Student: The target is a glycosyltransferase family 2 protein from Bacteroidota, possibly just one domain of it: MATYTLSYILTTYNKLPYLKQVLERLIAARQEDEEIVVADGGSKDGTAEYLQSLYAAGQIQQFISERDKGEAHGFNKCMLMAQGEIIKLITDDDAFYYPAIREAANFMIKILRLML

The starting design is a 90-residue minibinder: EEDYILFPVDSAKVKDGDLTINYKLITNLNGKETTETYTTTVKDYEKQKGFFSLPPPVELEANGKKVKASFFLKYLGDNTFKVKLELISQ

Backbone model:
């Protein structure tokens, strides 16, 4: 059983350079109790090989590469795969400040009762 | 210790392939409790798989911090759900 409370989820398709930028920042910020889950929509630009190398190195915790029907499909796959109760979608078009995300996740865990 | 959020599901019924959920959002912040009651229908639930969202998003503010989240549920039968919360920025 995984012990993750917060899962970062990402979807990607044929955006390897942007994916590398986002994942390098996220991996550098990740704490041992946080999970990174990536759904690749069947990219043809080396994304699957990149994700496999990160997975083998323990830098991301789960990924899937398979043709899908767009970002909503990828989001749903990540939701099913993720082991954390708190989910944060990470996109390549926004900047993220991970200490604040972590603080918000911890706040929600403390005040959320009985839904699970 | 006094602050909490509860998301009780009062009932979940599948009829004609649709899932109708009656639920409440109960928040207690700084000793002030509020309760809101909702009904949501997920159309064609039996043909769908995975998580579905329950509107509305929850927005809370305590000591200058804003936290906004959406609830996502997967129905397991017998009024039982797997729940995830997606953190969303303001």
């Amino acid at each position: 059983m995984a012990t993750y409370t917060l899962s970062y989820i990402l979807t990607t398709y044929n955006k390897l350079p942007y994916l590398k930028q986002v994942l390098e920042r996220l991996i550098a910020a990740r704490q041992e109790d946080e999970e990174i889950v990536v759904a690749d929509g069947g990219s043809k630009d080396g994304t699957a090989e990149y994700l496999q190398s990160l997975y083998a190195a323990g830098q991301i915790q789960q990924f899937i590469s398979e043709r899908d029907k767009g970002e909503a499909h990828g989001f749903n796959k990540c939701m099913l795969m993720a082991q954390g109760e708190i989910i944060k979608l990470i996109t390549d078009d926004d900047a993220f400040y991970y200490p604040a995300i972590r603080e918000a996740a911890n706040f929600m865990i403390k005040i959320l009762r009985l839904m699970l | 210790e006094e602050d909490y959020i509860l998301f009780p599901v009062d009932s979940a019924k599948v009829k004609d392939g649709d899932l109708t959920i009656n639920y409440k959002l109960i928040t207690n912040l700084n000793g002030k409790e509020t309760t809101e009651t909702y009904t949501t229908t997920v159309k064609d639930y039996e043909k769908q798989k995975g998580f579905f969202s329950l509107p509305p998003p929850v927005e809370l503010e305590a000591n200058g911090k804003k936290v906004k989240a959406s609830f996502f549920l997967k129905y397991l039968g017998d009024n039982t759900f797997k729940v995830k919360l997606e953190l969303i920025s303001q």

What does the site look like?

Tutor: The target offers helical residues, including F75, M79, L80, A104, F107 and M108, and strand segments at I86 to L89 and L112 to M115. The starting binder's strands 1 and 6 form backbone hydrogen bonds along those segments, while strands 4 and 5 and a loop reach the helices. All structures here are modeled, so every effect on binding is a prediction, not a measurement.

Student: The first round is F7L, in the binder's strand 1. What happens?

Tutor: It ranks higher and becomes the running best. Phenylalanine only grazes the target's R113 and M115, while leucine also brushes L114 and L116. It may fit this strand more comfortably, though such light contacts explain little.

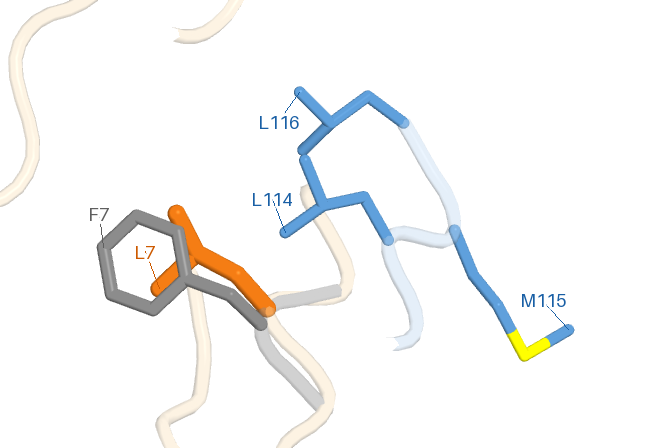
F7L is shown near target L114, M115 and L116, with the old side chain gray, the new one orange and target residues blue. The close-ups each come from a single predicted structure, whose polar contacts are dashed; the text counts only contacts that most of the models share.

Student: What about E86Q, in strand 6?

Tutor: The ranking hardly moves, so E86 stays. Either side chain lies against the target's F75, suggesting that this contact does not need a charge. Binder L60 gains contact with target I111, to no clear benefit.

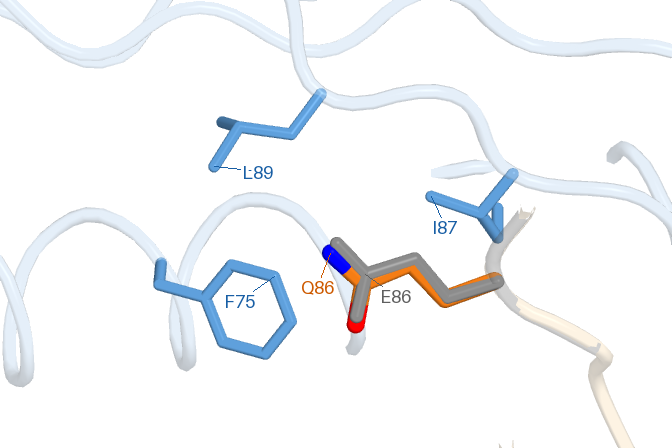
E86Q is shown with target F75, I87 and L89.

Student: How does I5L + K74Q fare, in strands 1 and 5?

Tutor: The pair is predicted to strengthen binding, and both mutations carry forward. Leucine keeps isoleucine's backbone hydrogen bonds to target I111 and R113, and extends its packing from I111 to L112. Q74 only skims target L80, where lysine rested. This round alone cannot divide the credit.

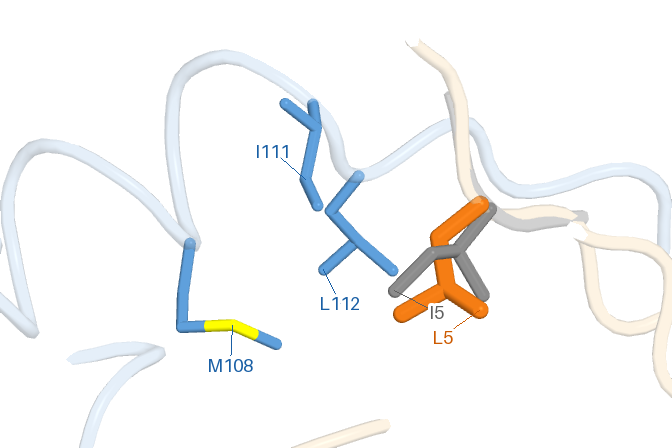
I5L is shown with target M108, I111 and L112.

Student: And F72T, in strand 5?

Tutor: It ranks far lower and is dropped. Phenylalanine covers the target's F75 and M79, but threonine reaches only M79, probably leaving a hydrophobic patch poorly covered. Despite some new contacts elsewhere, binder L5 also loses target L112, and binder L85 loses its backbone hydrogen bond to target E85.

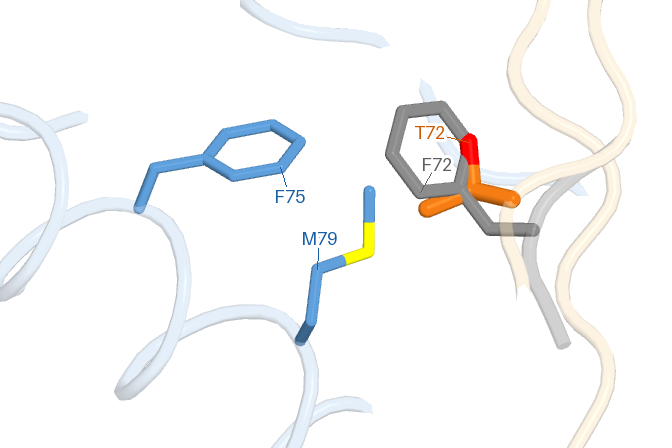
F72T is shown with target F75 and M79.

Student: What does I88Q do, in the loop after strand 6?

Tutor: Predicted binding is about the same, and I88 remains. Both residues only brush the target's K88, so the position appears peripheral.

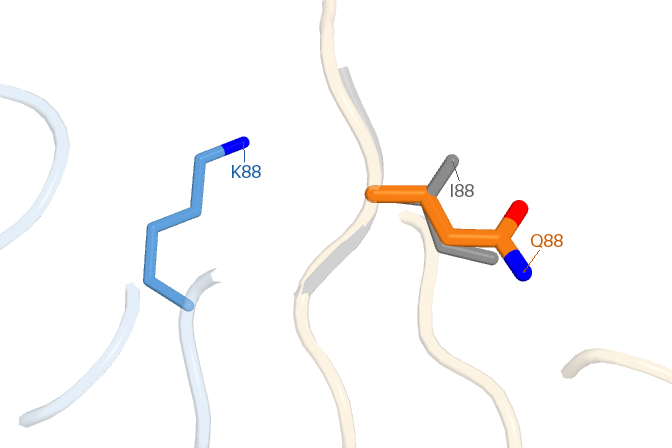
I88Q is shown beside target K88.

Student: L5I restores the original residue in strand 1. How does that compare?

Tutor: It ranks lower, so L5 stays. The backbone hydrogen bonds and the packing against target I111 survive, but contact with target L112 goes. Since Q74 is still present, this isolates a preference for leucine. The two side chains are the same size, which points to where they branch as the likely reason.

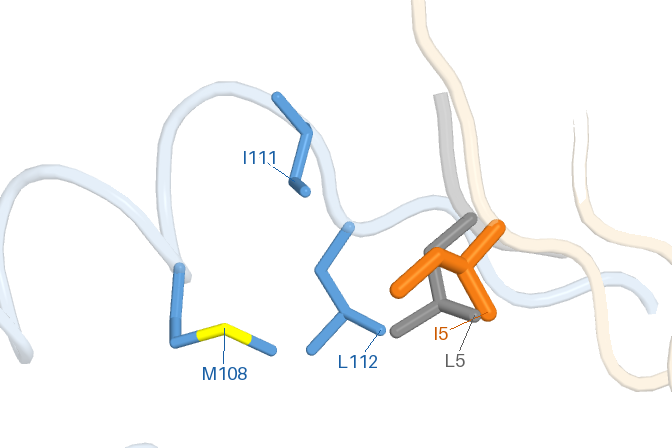
L5I is shown with target M108, I111 and L112.

Student: What comes of F51M + V67Y, in a loop and strand 5?

Tutor: Together they rank about level with the running best, and neither is kept. Methionine meets target M79 and L80 just as phenylalanine does. Tyrosine retains valine's contacts with target A104 and M108 and adds F107. More contact brings no evident gain here, although the mutations could offset each other.

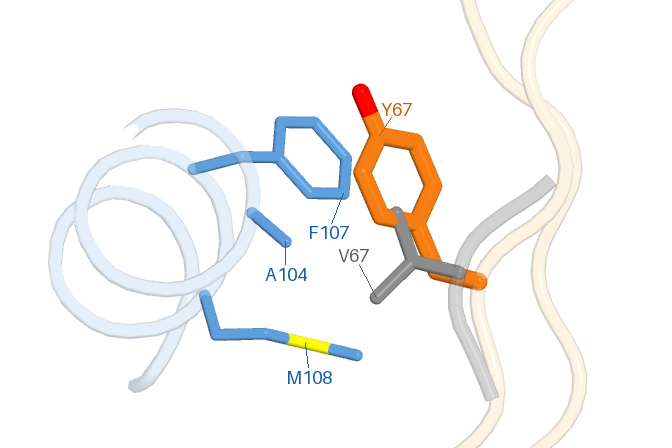
V67Y is shown with target A104, F107 and M108.

Student: Back in strand 5, what about F72M?

Tutor: There is little predicted change, so F72 stays. Methionine spans both F75 and M79 on the target, as phenylalanine does and threonine does not. Taken together, the variants suggest that this position needs hydrophobic reach more than an aromatic ring.

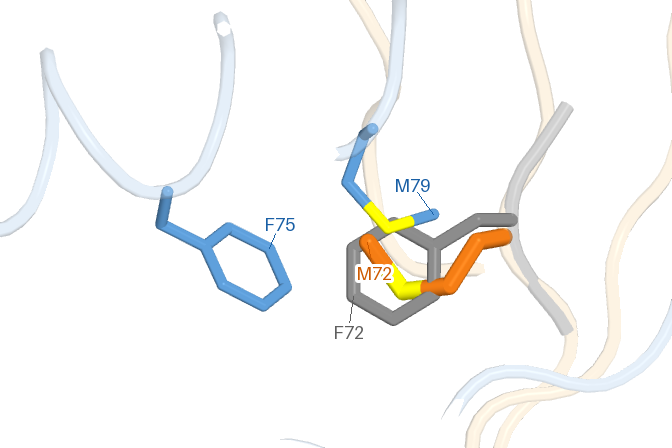
F72M is shown with target F75 and M79.

Student: How does K84R do, in strand 6?

Tutor: It is predicted to weaken binding, and lysine is retained. Both residues hydrogen-bond to the target backbone at M79 and A82 and lie against M79 and I87. With arginine, some contacts appear elsewhere, but neighboring binder L85 loses its backbone bond to target E85. The broader charged tip may disturb the strand pairing.

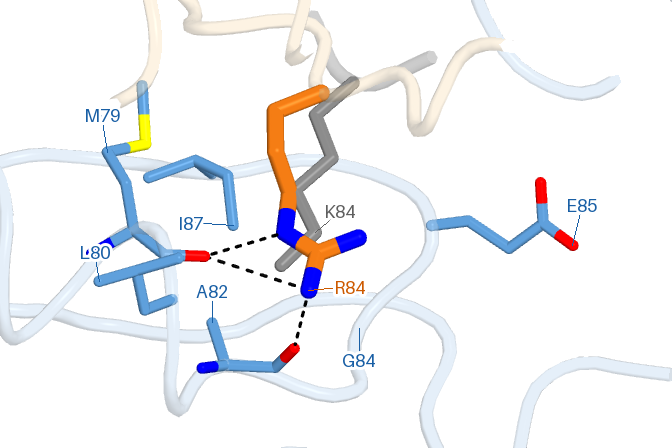
K84R is shown with target residues including M79, A82, E85 and I87.

Student: And L87Y, along the same strand?

Tutor: That design ranks far lower, so L87 stays. Leucine nestles among target I86, A104 and A105. Tyrosine keeps the backbone bond to target I87 and the A104 contact, but trades I86 and A105 for K88, I101 and M108. Binder I88 gains a backbone bond to target K88, yet binder L60 and V67 lose helix contacts, and L85 loses its bond to target E85. The ring is probably too large for the space leucine fills.

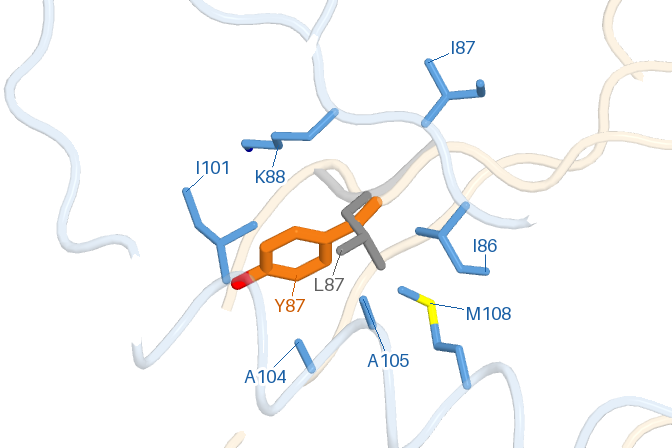
L87Y is shown with target residues including I86, K88, I101, A104, A105 and M108.

Student: What is the effect of K65Y, in strand 5?

Tutor: It is roughly a tie, and K65 stays. Lysine's salt bridge with target E103 gives way to a hydrogen bond and packing with the same residue. One interaction may simply compensate for the other.

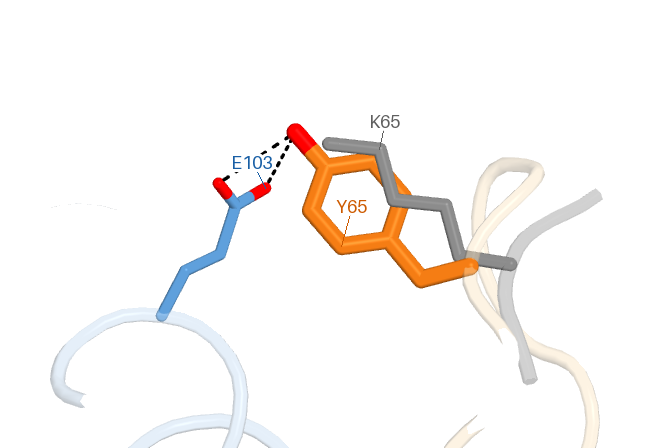
K65Y is shown beside target E103.

Student: And A62E, in strand 4?

Tutor: The ranking is essentially unchanged, leaving A62 in place. Both residues touch target F107, and glutamate also brings a negative charge close to target E103. Like charges repel, but no clear penalty appears, perhaps because water screens them.

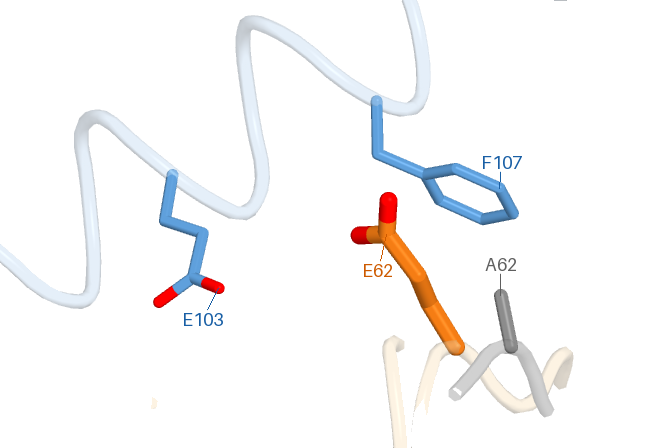
A62E is shown with target E103 and F107.

Student: How does the loop mutation G50K turn out?

Tutor: Lower than the running best, which keeps its glycine. Glycine grazes target L80, whereas lysine settles against target N76. Those contacts do not explain the drop. Possibly the loop needs a backbone shape that glycine adopts more easily.

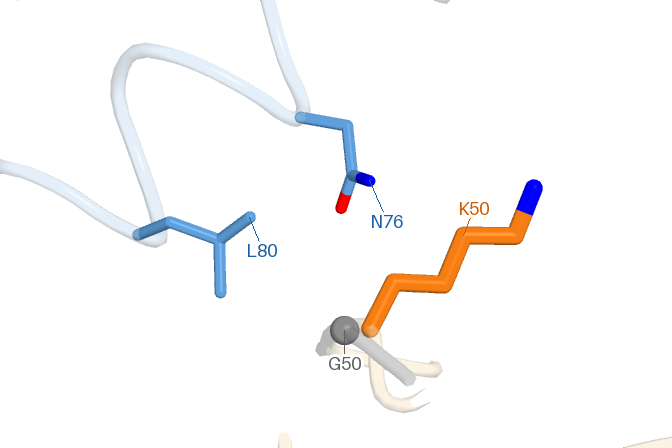
G50K is shown with target N76 and L80.

Student: What about A69N + L85F, in strands 5 and 6?

Tutor: The combination is predicted to weaken binding, and both are discarded. Asparagine presses against target M108, which alanine hardly reaches. Phenylalanine preserves the backbone bonds to target E85 and I87 and the I86 contact, but swaps M108 for L112. Binder F71 and F81 also lose target L112 and L116, respectively. A polar group in hydrophobic surroundings or a crowding ring could be responsible, and this round cannot separate them.

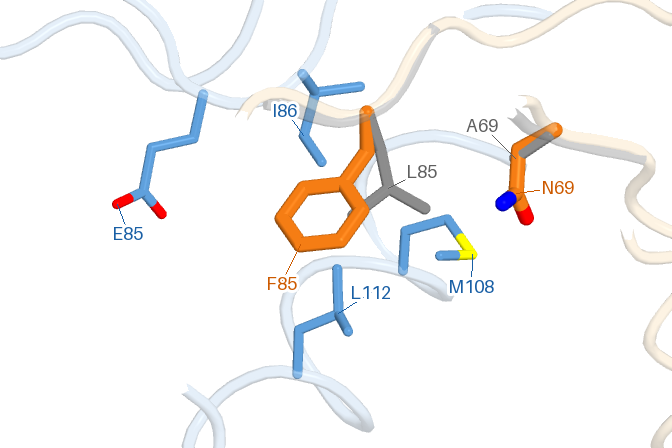
A69N + L85F is shown with target E85, I86, M108 and L112.

Student: What does P8K do, in strand 1?

Tutor: It ranks higher and joins the running best. Lysine lies against target M115, which proline only brushes. Binder L6 and L7 now contact target L114, and L7 gains a backbone hydrogen bond to target R113, although binder L5 loses target L112. Proline constrains the backbone and suits strands poorly, so its removal may matter more than the added charge.

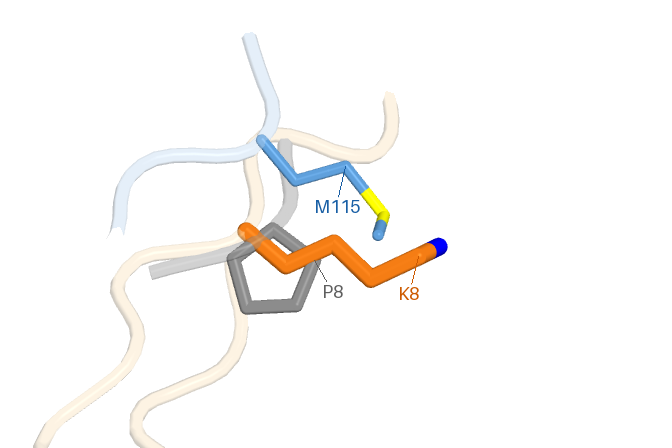
P8K is shown beside target M115.

Student: And F71V, in strand 5?

Tutor: Binding is predicted to weaken, so F71 stays. Phenylalanine reaches target L112, while valine makes no consistent contact with the target and is probably too short. Binder L60 and L85 pick up contacts, but L5 loses its packing against target I111, and V83 loses target L116.

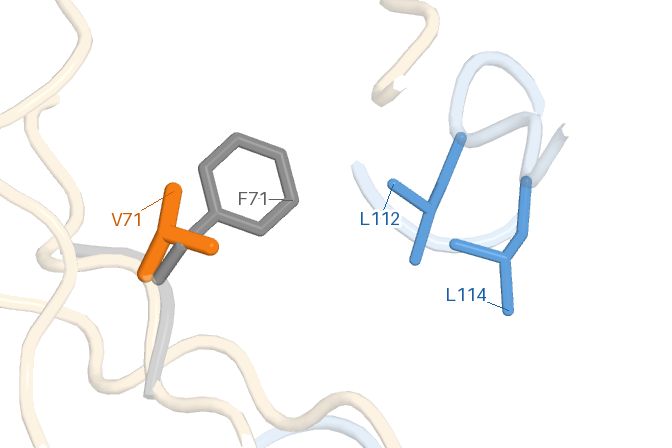
F71V is shown with target L112 and L114.

Student: Which design is best overall?

Tutor: The one carrying I5L + F7L + P8K + K74Q. It ranks far higher than the start, and its interface is predicted with confidence. Its sequence is: EEDYLLLKVDSAKVKDGDLTINYKLITNLNGKETTETYTTTVKDYEKQKGFFSLPPPVELEANGKKVKASFFLQYLGDNTFKVKLELISQ

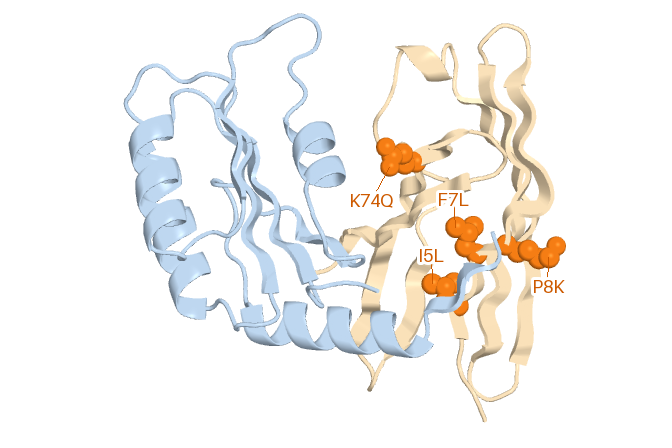
The final complex is shown with the target pale blue, the binder pale orange and side chains that differ from the start as orange spheres.

Student: So what does this target want from a binder?

Tutor: The predictions favor backbone pairing supported by well-fitted hydrophobic side chains. In binder strand 1, L5, L7 and V9 pair along the target from I111 to M115. Leucine is preferred at 5 and 7, and lysine over proline at 8. In strand 6, L85 and L87 pair with target E85 and I87 while tucking against I86 and the helix, and K84 hydrogen-bonds to the target backbone.

They also favor a long hydrophobic side chain at binder position 72, phenylalanine or methionine, to span target F75 and M79, and phenylalanine at 71 to reach target L112. Binder positions 62, 65, 86 and 88 tolerate the substitutions tried. The changes they disfavor most are shortening 72 to threonine and enlarging 87 to tyrosine, followed by valine at 71, arginine at 84, lysine in place of G50, and asparagine at 69 combined with phenylalanine at 85.